Designing a minibinder for a putative TPR domain-containing protein from Brachyspira hyodysenteriae

Target sequence: MLKKAIKLNNNDYSIYNWLGCAYFENKDFINAEKIFKKSIELNADNPSNYHFLGRIYRENKDFNKSKDYFKQAIKKANENLSKQIDIENSTNILGISYYFTQDYNKTIEILDEALKINENEYLYLYIGKSYKELKNTEKAKESFNNSLKINNNFYEARKELENLN

Starting binder sequence: VDEKERKVLIRFLRRLARELEEAGSEEDIPPELRVEAEFLRRALRELIENVRGDSPRYPAQMHELGSDLSRFFSKVRRWRRARR

Here is the predicted structure of the unmutated complex.
Amino acid sequence: MLKKAIKLNNNDYSIYNWLGCAYFENKDFINAEKIFKKSIELNADNPSNYHFLGRIYRENKDFNKSKDYFKQAIKKANENLSKQIDIENSTNILGISYYFTQDYNKTIEILDEALKINENEYLYLYIGKSYKELKNTEKAKESFNNSLKINNNFYEARKELENLN
Amino acid sequence: VDEKERKVLIRFLRRLARELEEAGSEEDIPPELRVEAEFLRRALRELIENVRGDSPRYPAQMHELGSDLSRFFSKVRRWRRARR
């Protein structure tokens, strides 16, 4: 009884991370918000929950709450990195969250480090978006092309590249 | 997690299964990655059935399979970049 209850409790809160992502992908931001907040109640240390809440409030144009959630994502990611836990996820979330707080040079620095660990098209996307905000069109185009080299069907990177032309 | 939420999760997992099939079917993909994609797709199908049946096993399955999927897609992304 007790062993089963502990296993279910320890595993059950991770369901809410997956479920929140599922709602977010479907653009069901009302249910996504509800589920990510529930995920935080069960595990306050996952920076992804705060990051996606920041994204949700930005979509709803509540920029004050959006900024607060991105700052919480940054705080939690830095705490994890200082403990050398959840390194890949925390590094990615840290760099991308800095983009949404307009710290574009930090985004580039951190995501360049993340690329040494594991390449993914989203890292190049946010590096490119950061270079665009810094008015470095040449490096922005290069970054978006690198994103498309990883995933040629990545619509967001293709759209960004088209807008620079 | 209620029945409505499990249906949303199942729809998401089915999308991941399609991504696995697409990745494993890419032209010139290394045979070892194609085989790995097939194994992961079968594991994902089992997970979907356990979620549908509300098996107490599926939360732990999700955690373990998520890690395996992440490593697999990392290998695929690395291969895609290198073939240029």
């Amino acid at each position: 009884m007790l062993k089963k209850a502990i296993k279910l409790n320890n595993n059950d809160y991770s369901i809410y991370n997956w479920l929140g992502c599922a709602y977010f992908e479907n653009k069901d931001f009302i249910n996504a918000e509800k589920i990510f907040k529930k995920s935080i109640e069960l595990n306050a240390d996952n920076p992804s929950n705060y990051h996606f809440l920041g994204r949700i409030y930005r979509e709803n144009k509540d920029f004050n709450k959006s900024k607060d959630y991105f700052k919480q994502a940054i705080k939690k990611a830095n705490e994890n990195l200082s403990k050398q836990i959840d390194i890949e996820n925390s590094t990615n979330i840290l760099g991308i969250s800095y983009y949404f707080t307009q710290d574009y040079n930090k985004t580039i620095e951190i995501l360049d480090e993340a690329l040494k660990i594991n390449e993914n098209e989203y890292l190049y996307l946010y590096i490119g978006k950061s270079y665009k905000e810094l008015k470095n069109t040449e490096k922005a185009k290069e970054s978006f092309n690198n994103s498309l080299k990883i995933n040629n069907n990545f619509y967001e990177a293709r759209k960004e590249l088209e807008n620079l032309n | 997690v209620d029945e409505k939420e499990r249906k949303v999760l199942i729809r998401f997992l089915r999308r991941l299964a399609r991504e696995l099939e697409e990745a494993g079917s890419e032209e010139d993909i290394p045979p070892e990655l194609r085989v790995e994609a097939e194994f992961l797709r079968r594991a994902l199908r089992e997970l979907i059935e356990n979620v549908r049946g509300d098996s107490p096993r599926y939360p732990a399955q999700m955690h373990e399979l998520g890690s395996d999927l992440s490593r697999f897609f990392s290998k695929v992304r690395r291969w895609r970049r290198a073939r240029r």

The site has two patches. At one, binder helices 1 and 3 meet the target's largely hydrophobic Ile15, Trp18, Leu19, Ala22 and Tyr23, bordered by Glu25. At the other, the end of helix 3 meets target Asn118, Glu119, Asn120, Lys149 and Ile150. All structures and binding effects here are computed and would need confirming by experiment. Each step mutates the baseline, the best binder so far.

R81F, in helix 3, is predicted to make the design bind better. Arg81 forms a salt bridge with target Glu119. Phe81 gives that up but stays against Glu119 and also reaches target Tyr124, Asn146, Lys149 and Ile150, with a backbone hydrogen bond to Lys149. Burying a ring probably outweighs the charge pair. This becomes the baseline.

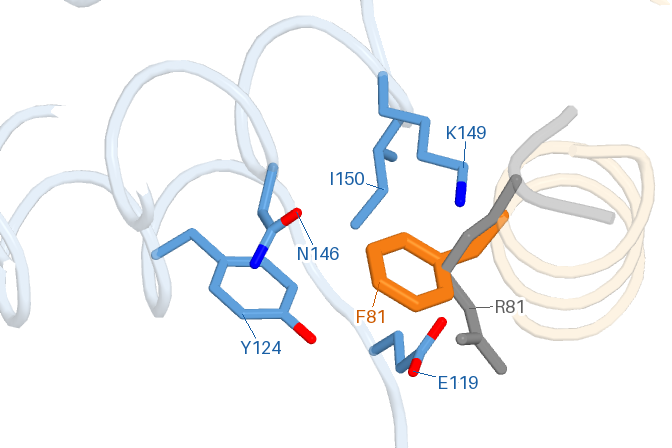
R81F, with the old side chain gray, the new one orange, and target Glu119, Tyr124, Asn146, Lys149 and Ile150 blue. These views use one predicted model apiece and draw its polar contacts as dashes; the text follows the consensus of the predictions, so the two can differ.

E5F, in helix 1, is expected to weaken binding greatly. Glu5 rests against target Leu19, but the variant cannot be placed reliably on the target. The ring may be too bulky here.

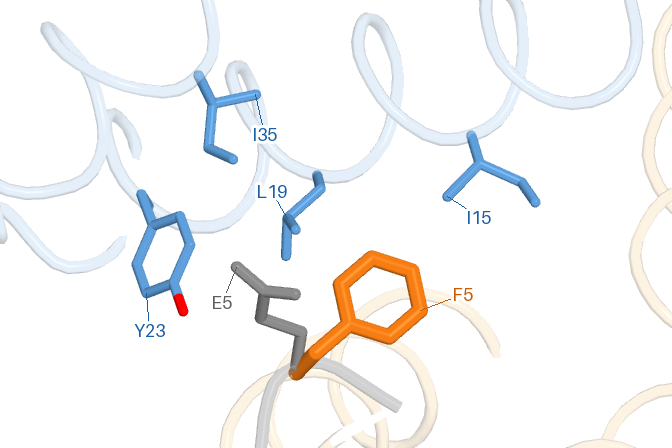
E5F near target Ile15, Leu19, Tyr23 and Ile35.

Against the baseline, the predicted binding of F12L/F81Y is judged far worse. In helix 1, Leu12 keeps the contacts of Phe12 with target Trp18 and Ala22. Tyr81 retains target Glu119 and Ile150 but loses Tyr124, Asn146 and Lys149. Its hydroxyl may fit poorly, although either mutation could be responsible.

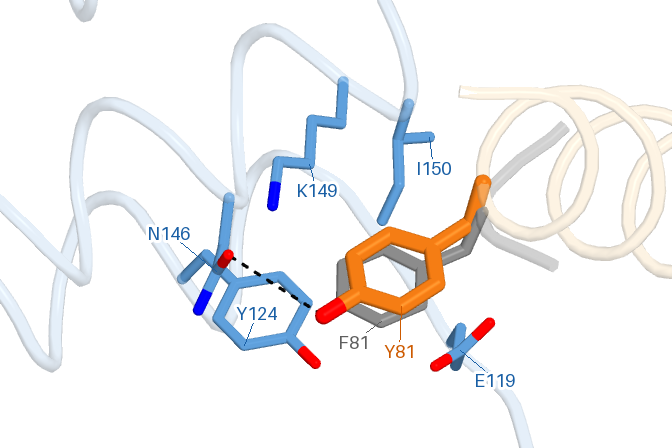
F81Y with target Glu119, Tyr124, Asn146, Lys149 and Ile150.

With L16I/R78K, the design is predicted to bind about as before. In helix 1, Leu16 lies against target Trp18, which Ile16 only grazes. In helix 3, either basic residue at 78 just skims target Ile117 and Glu119. The baseline stays.

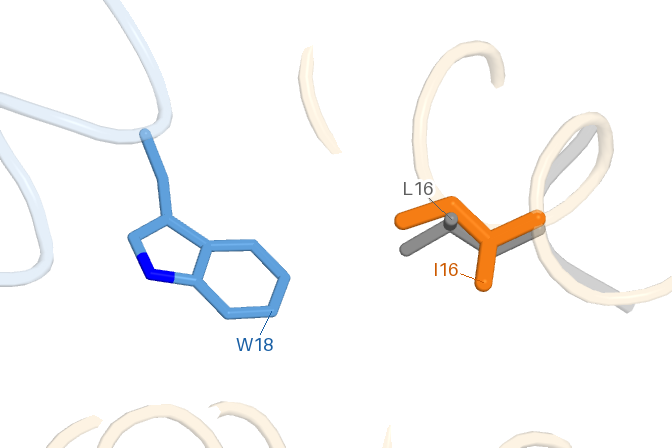
L16I beside target Trp18.

L13A/P59G is expected to improve binding. Ala13, in helix 1, largely withdraws from target Trp18. Gly59, in helix 3, brushes target Asn11, Ser14 and Ile15, where proline had no lasting contact in the baseline. Meanwhile, binder Leu44 and Leu47 of helix 2 reach Trp18, and binder Met62 gains contact with Ile15. Smaller residues may let the helices settle closer, though neither mutation is tested alone. Both carry forward.

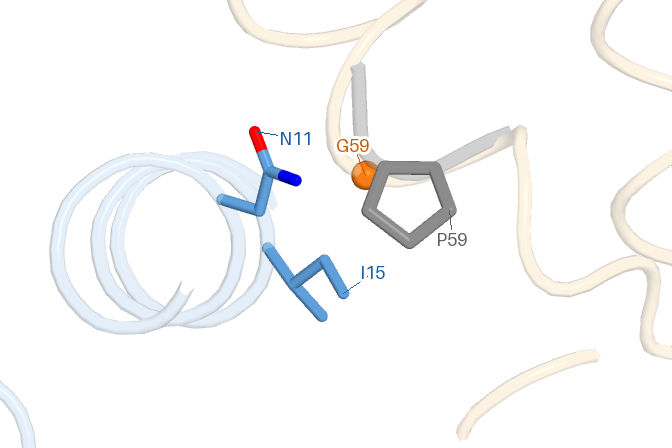
P59G near target Asn11 and Ile15.

The A13V/R84I variant is judged about equivalent in predicted binding. Val13 restores contact with target Trp18, but binder Leu44 loses it, as does the backbone hydrogen bond from binder Met62, so the changes may cancel. At the binder's tail, Ile84 is as marginal to target Lys149 as Arg84. Neither is kept.

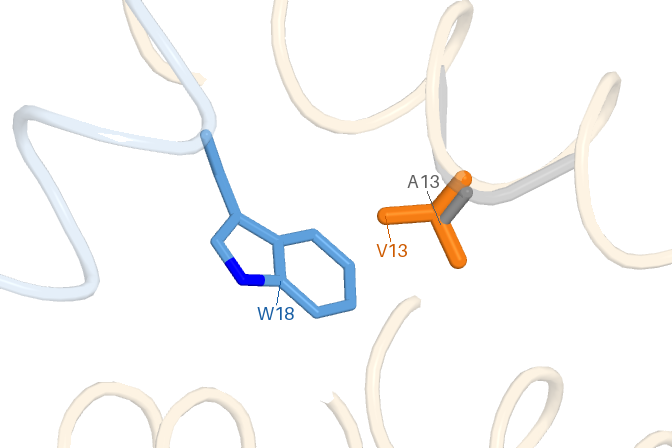
A13V beside target Trp18.

Y58L/R84Y makes little difference to predicted binding. In helix 3, Leu58 gives up the contact of Tyr58 with target Ile15, while Tyr84 settles against target Lys149. Binder Arg11 also gains a hydrogen bond to target Asn26. Gains may offset losses, and the baseline stays.

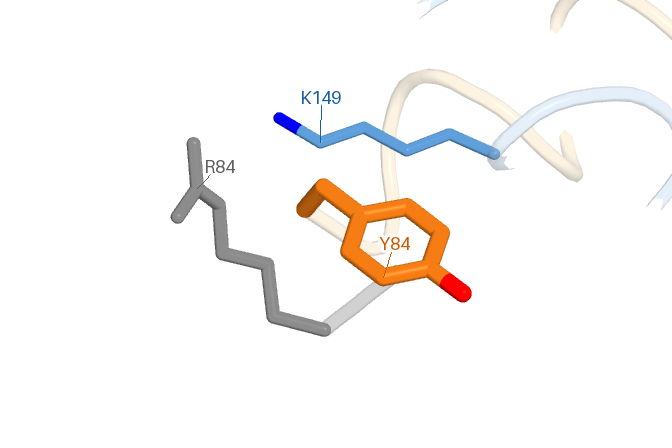
R84Y beside target Lys149.

A60V/F81H is expected to weaken binding. Val60, in helix 3, makes fuller contact with target Asn11 than alanine does. His81, however, only grazes target Glu119 and Ile150 and loses the rest of the phenylalanine's partners, while binder Arg80 leaves Ile150. A smaller, polar ring plausibly fills this patch less well, though the pair prevents firm attribution.

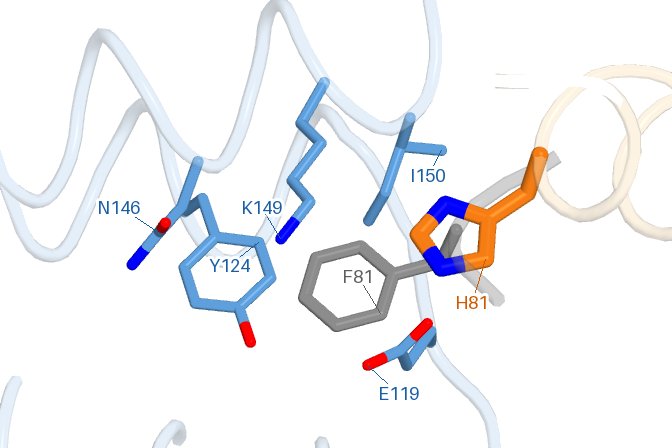
F81H with target Glu119, Tyr124, Asn146, Lys149 and Ile150.

The predicted binding of F12Y is judged about equal to the baseline's. Tyr12 keeps target Trp18, Cys21 and Ala22 but loses Glu25. The shared aromatic ring seems to preserve the main packing. Phe12 remains.

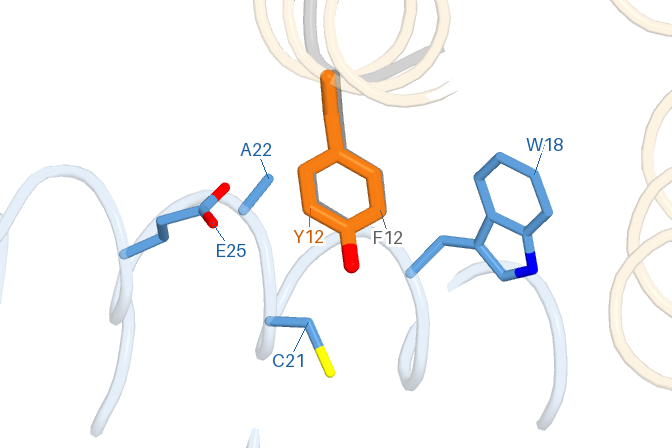
F12Y with target Trp18, Cys21, Ala22 and Glu25.

F12I/L44K is predicted to make the design bind far worse, and no dependable complex emerges. Phe12 and Leu44 both lie against target Trp18 in the baseline. Removing the ring, bringing a charge to this hydrophobic cluster, or both could explain the loss.

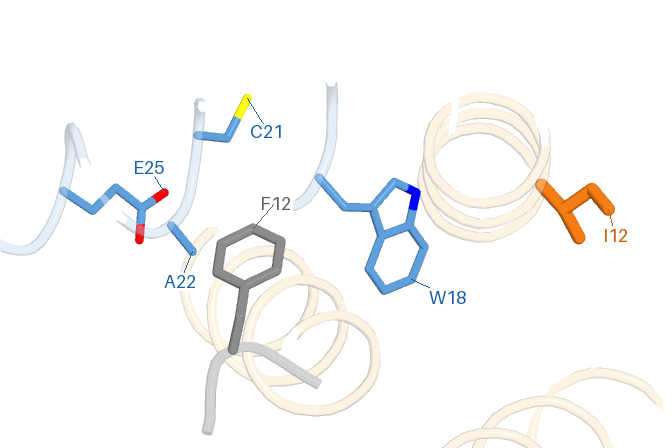
F12I laid onto the earlier design's pose, with target Trp18, Cys21, Ala22 and Glu25.

L9W, in helix 1, is expected to weaken binding sharply. Leu9 touches target Trp18 and Leu19, whereas Trp9 keeps only Trp18. Binder Leu44 and Leu47 also lose Trp18, and binder Phe12 loses target Cys21. The large indole probably crowds out its neighbours.

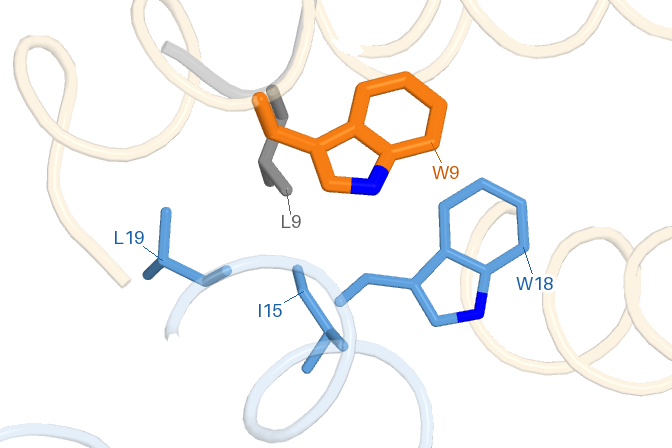
L9W with target Ile15, Trp18 and Leu19.

The L65Q/R77E variant, altered twice in helix 3, is judged far worse in predicted binding. Gln65 loses the leucine's faint contact with target Trp18. Arg77 lies along target Glu119, Asn120 and Ile150 and forms a salt bridge with Glu121, but Glu77 trades all this for target Asn151. Binder Arg80 and Phe81 lose contacts too. Repulsion from the target's glutamates is a likely cause, though Gln65 may contribute.

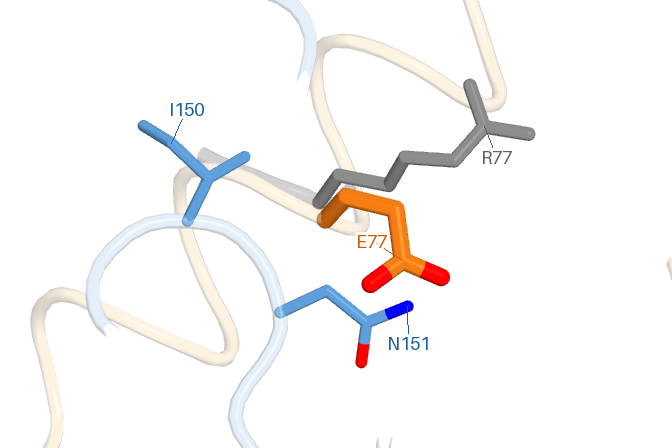
R77E with target Ile150 and Asn151, the old binder laid onto the new pose.

With E5D/R84N, the design is predicted to bind better. Asp5 keeps target Leu19 and adds a hydrogen bond to Tyr23, perhaps because the shorter side chain places its carboxylate well. Asn84 sits more fully against target Lys149 than Arg84, without its like charge. Binder Val8 also gains contact with target Ala22. The mutations' shares cannot be separated, and both enter the baseline.

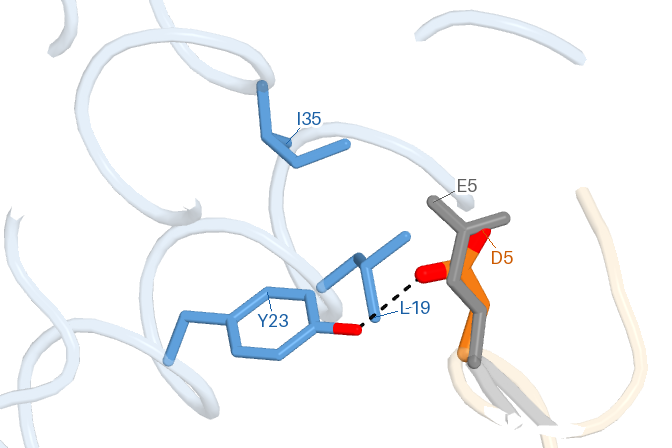
E5D near target Leu19, Tyr23 and Ile35.

K4E/D28G is expected to leave binding roughly as is. Either residue at position 4, in helix 1, only skims target Tyr23, and loop position 28 has no persistent target contact. Both seem peripheral, and neither mutation is kept.

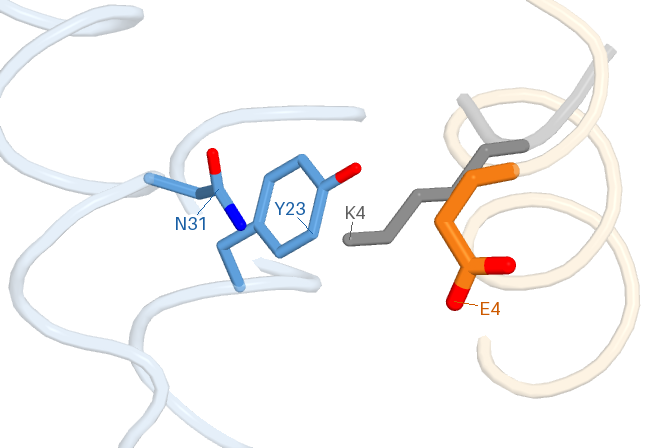
K4E near target Tyr23 and Asn31.

The predicted binding of M62S, in helix 3, is judged far worse than the baseline's. Met62 spans target Ile15 and Trp18, with a backbone hydrogen bond to Trp18. Ser62 keeps only its packing against Trp18. A short polar side chain probably leaves this hydrophobic space underfilled, even though binder Leu9 now reaches Ile15.

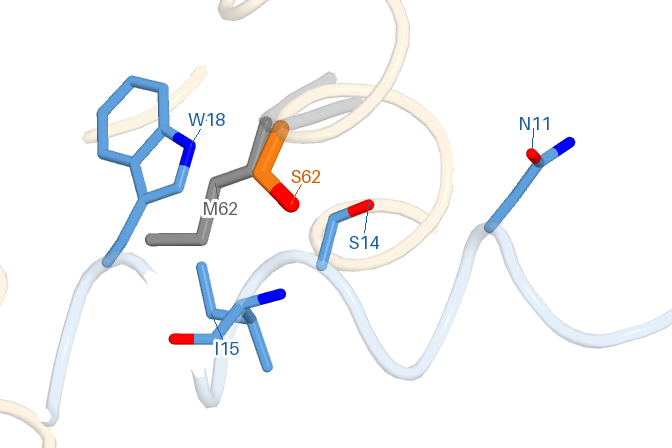
M62S with target Asn11, Ser14, Ile15 and Trp18.

H63S/R78K is predicted to make the design bind much the same. In helix 3, Ser63 loses the histidine's hydrogen bond to target Ser14, and position 78 remains marginal. That bond appears dispensable, perhaps because water can replace it. The baseline stays.

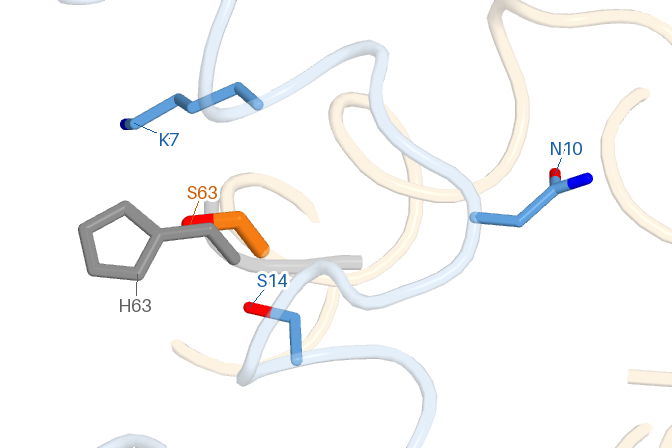
H63S near target Lys7, Asn10 and Ser14.

F12Y, now on the baseline carrying Asp5 and Asn84, is expected to leave binding essentially unchanged. Tyr12 matches the phenylalanine's contacts with target Trp18, Cys21, Ala22 and Glu25. The hydroxyl seems tolerated without benefit, so Phe12 stays.

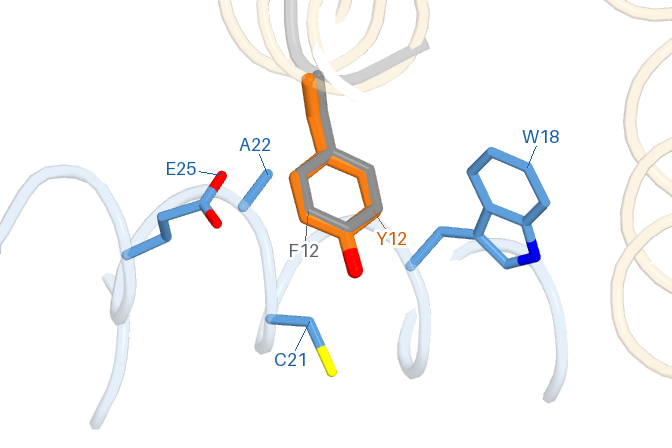
F12Y with target Trp18, Cys21, Ala22 and Glu25.

The best design overall carries E5D/L13A/P59G/R81F/R84N. Its interface is modelled with confidence, and it is predicted to bind far better than the starting binder.

Final binder sequence: VDEKDRKVLIRFARRLARELEEAGSEEDIPPELRVEAEFLRRALRELIENVRGDSPRYGAQMHELGSDLSRFFSKVRRWRFARN

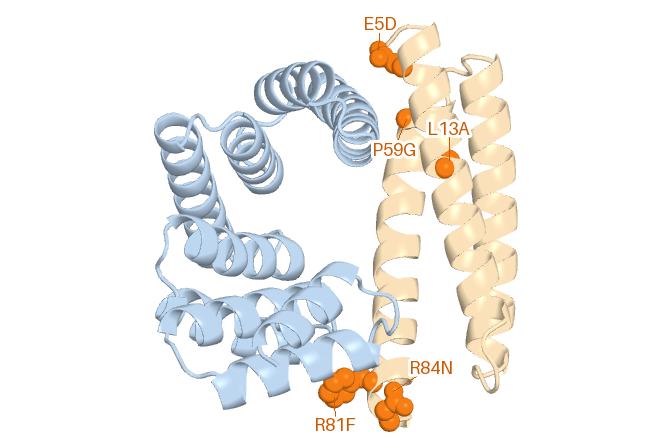
The final complex, with the target pale blue, the binder pale orange, and side chains that differ from the start as orange spheres.

The predictions favor a close-fitting hydrophobic cluster around target Trp18 and its neighbours: leucine at binder position 9, phenylalanine or tyrosine at 12, and methionine at 62, supported by Leu44 and Leu47. Small residues at binder positions 13 and 59 are favored as a pair, as are Asp5, which bonds to target Tyr23, and Asn84. At the other patch, they favor binder Phe81 against target Tyr124 and Ile150, and binder Arg77 facing the target's glutamates.

They argue against phenylalanine at binder position 5, tryptophan at 9 and serine at 62. With less certainty, because these mutations came in pairs, they also disfavor aliphatic residues at 12, lysine at 44, glutamine at 65, an acid at 77 and more polar rings at 81.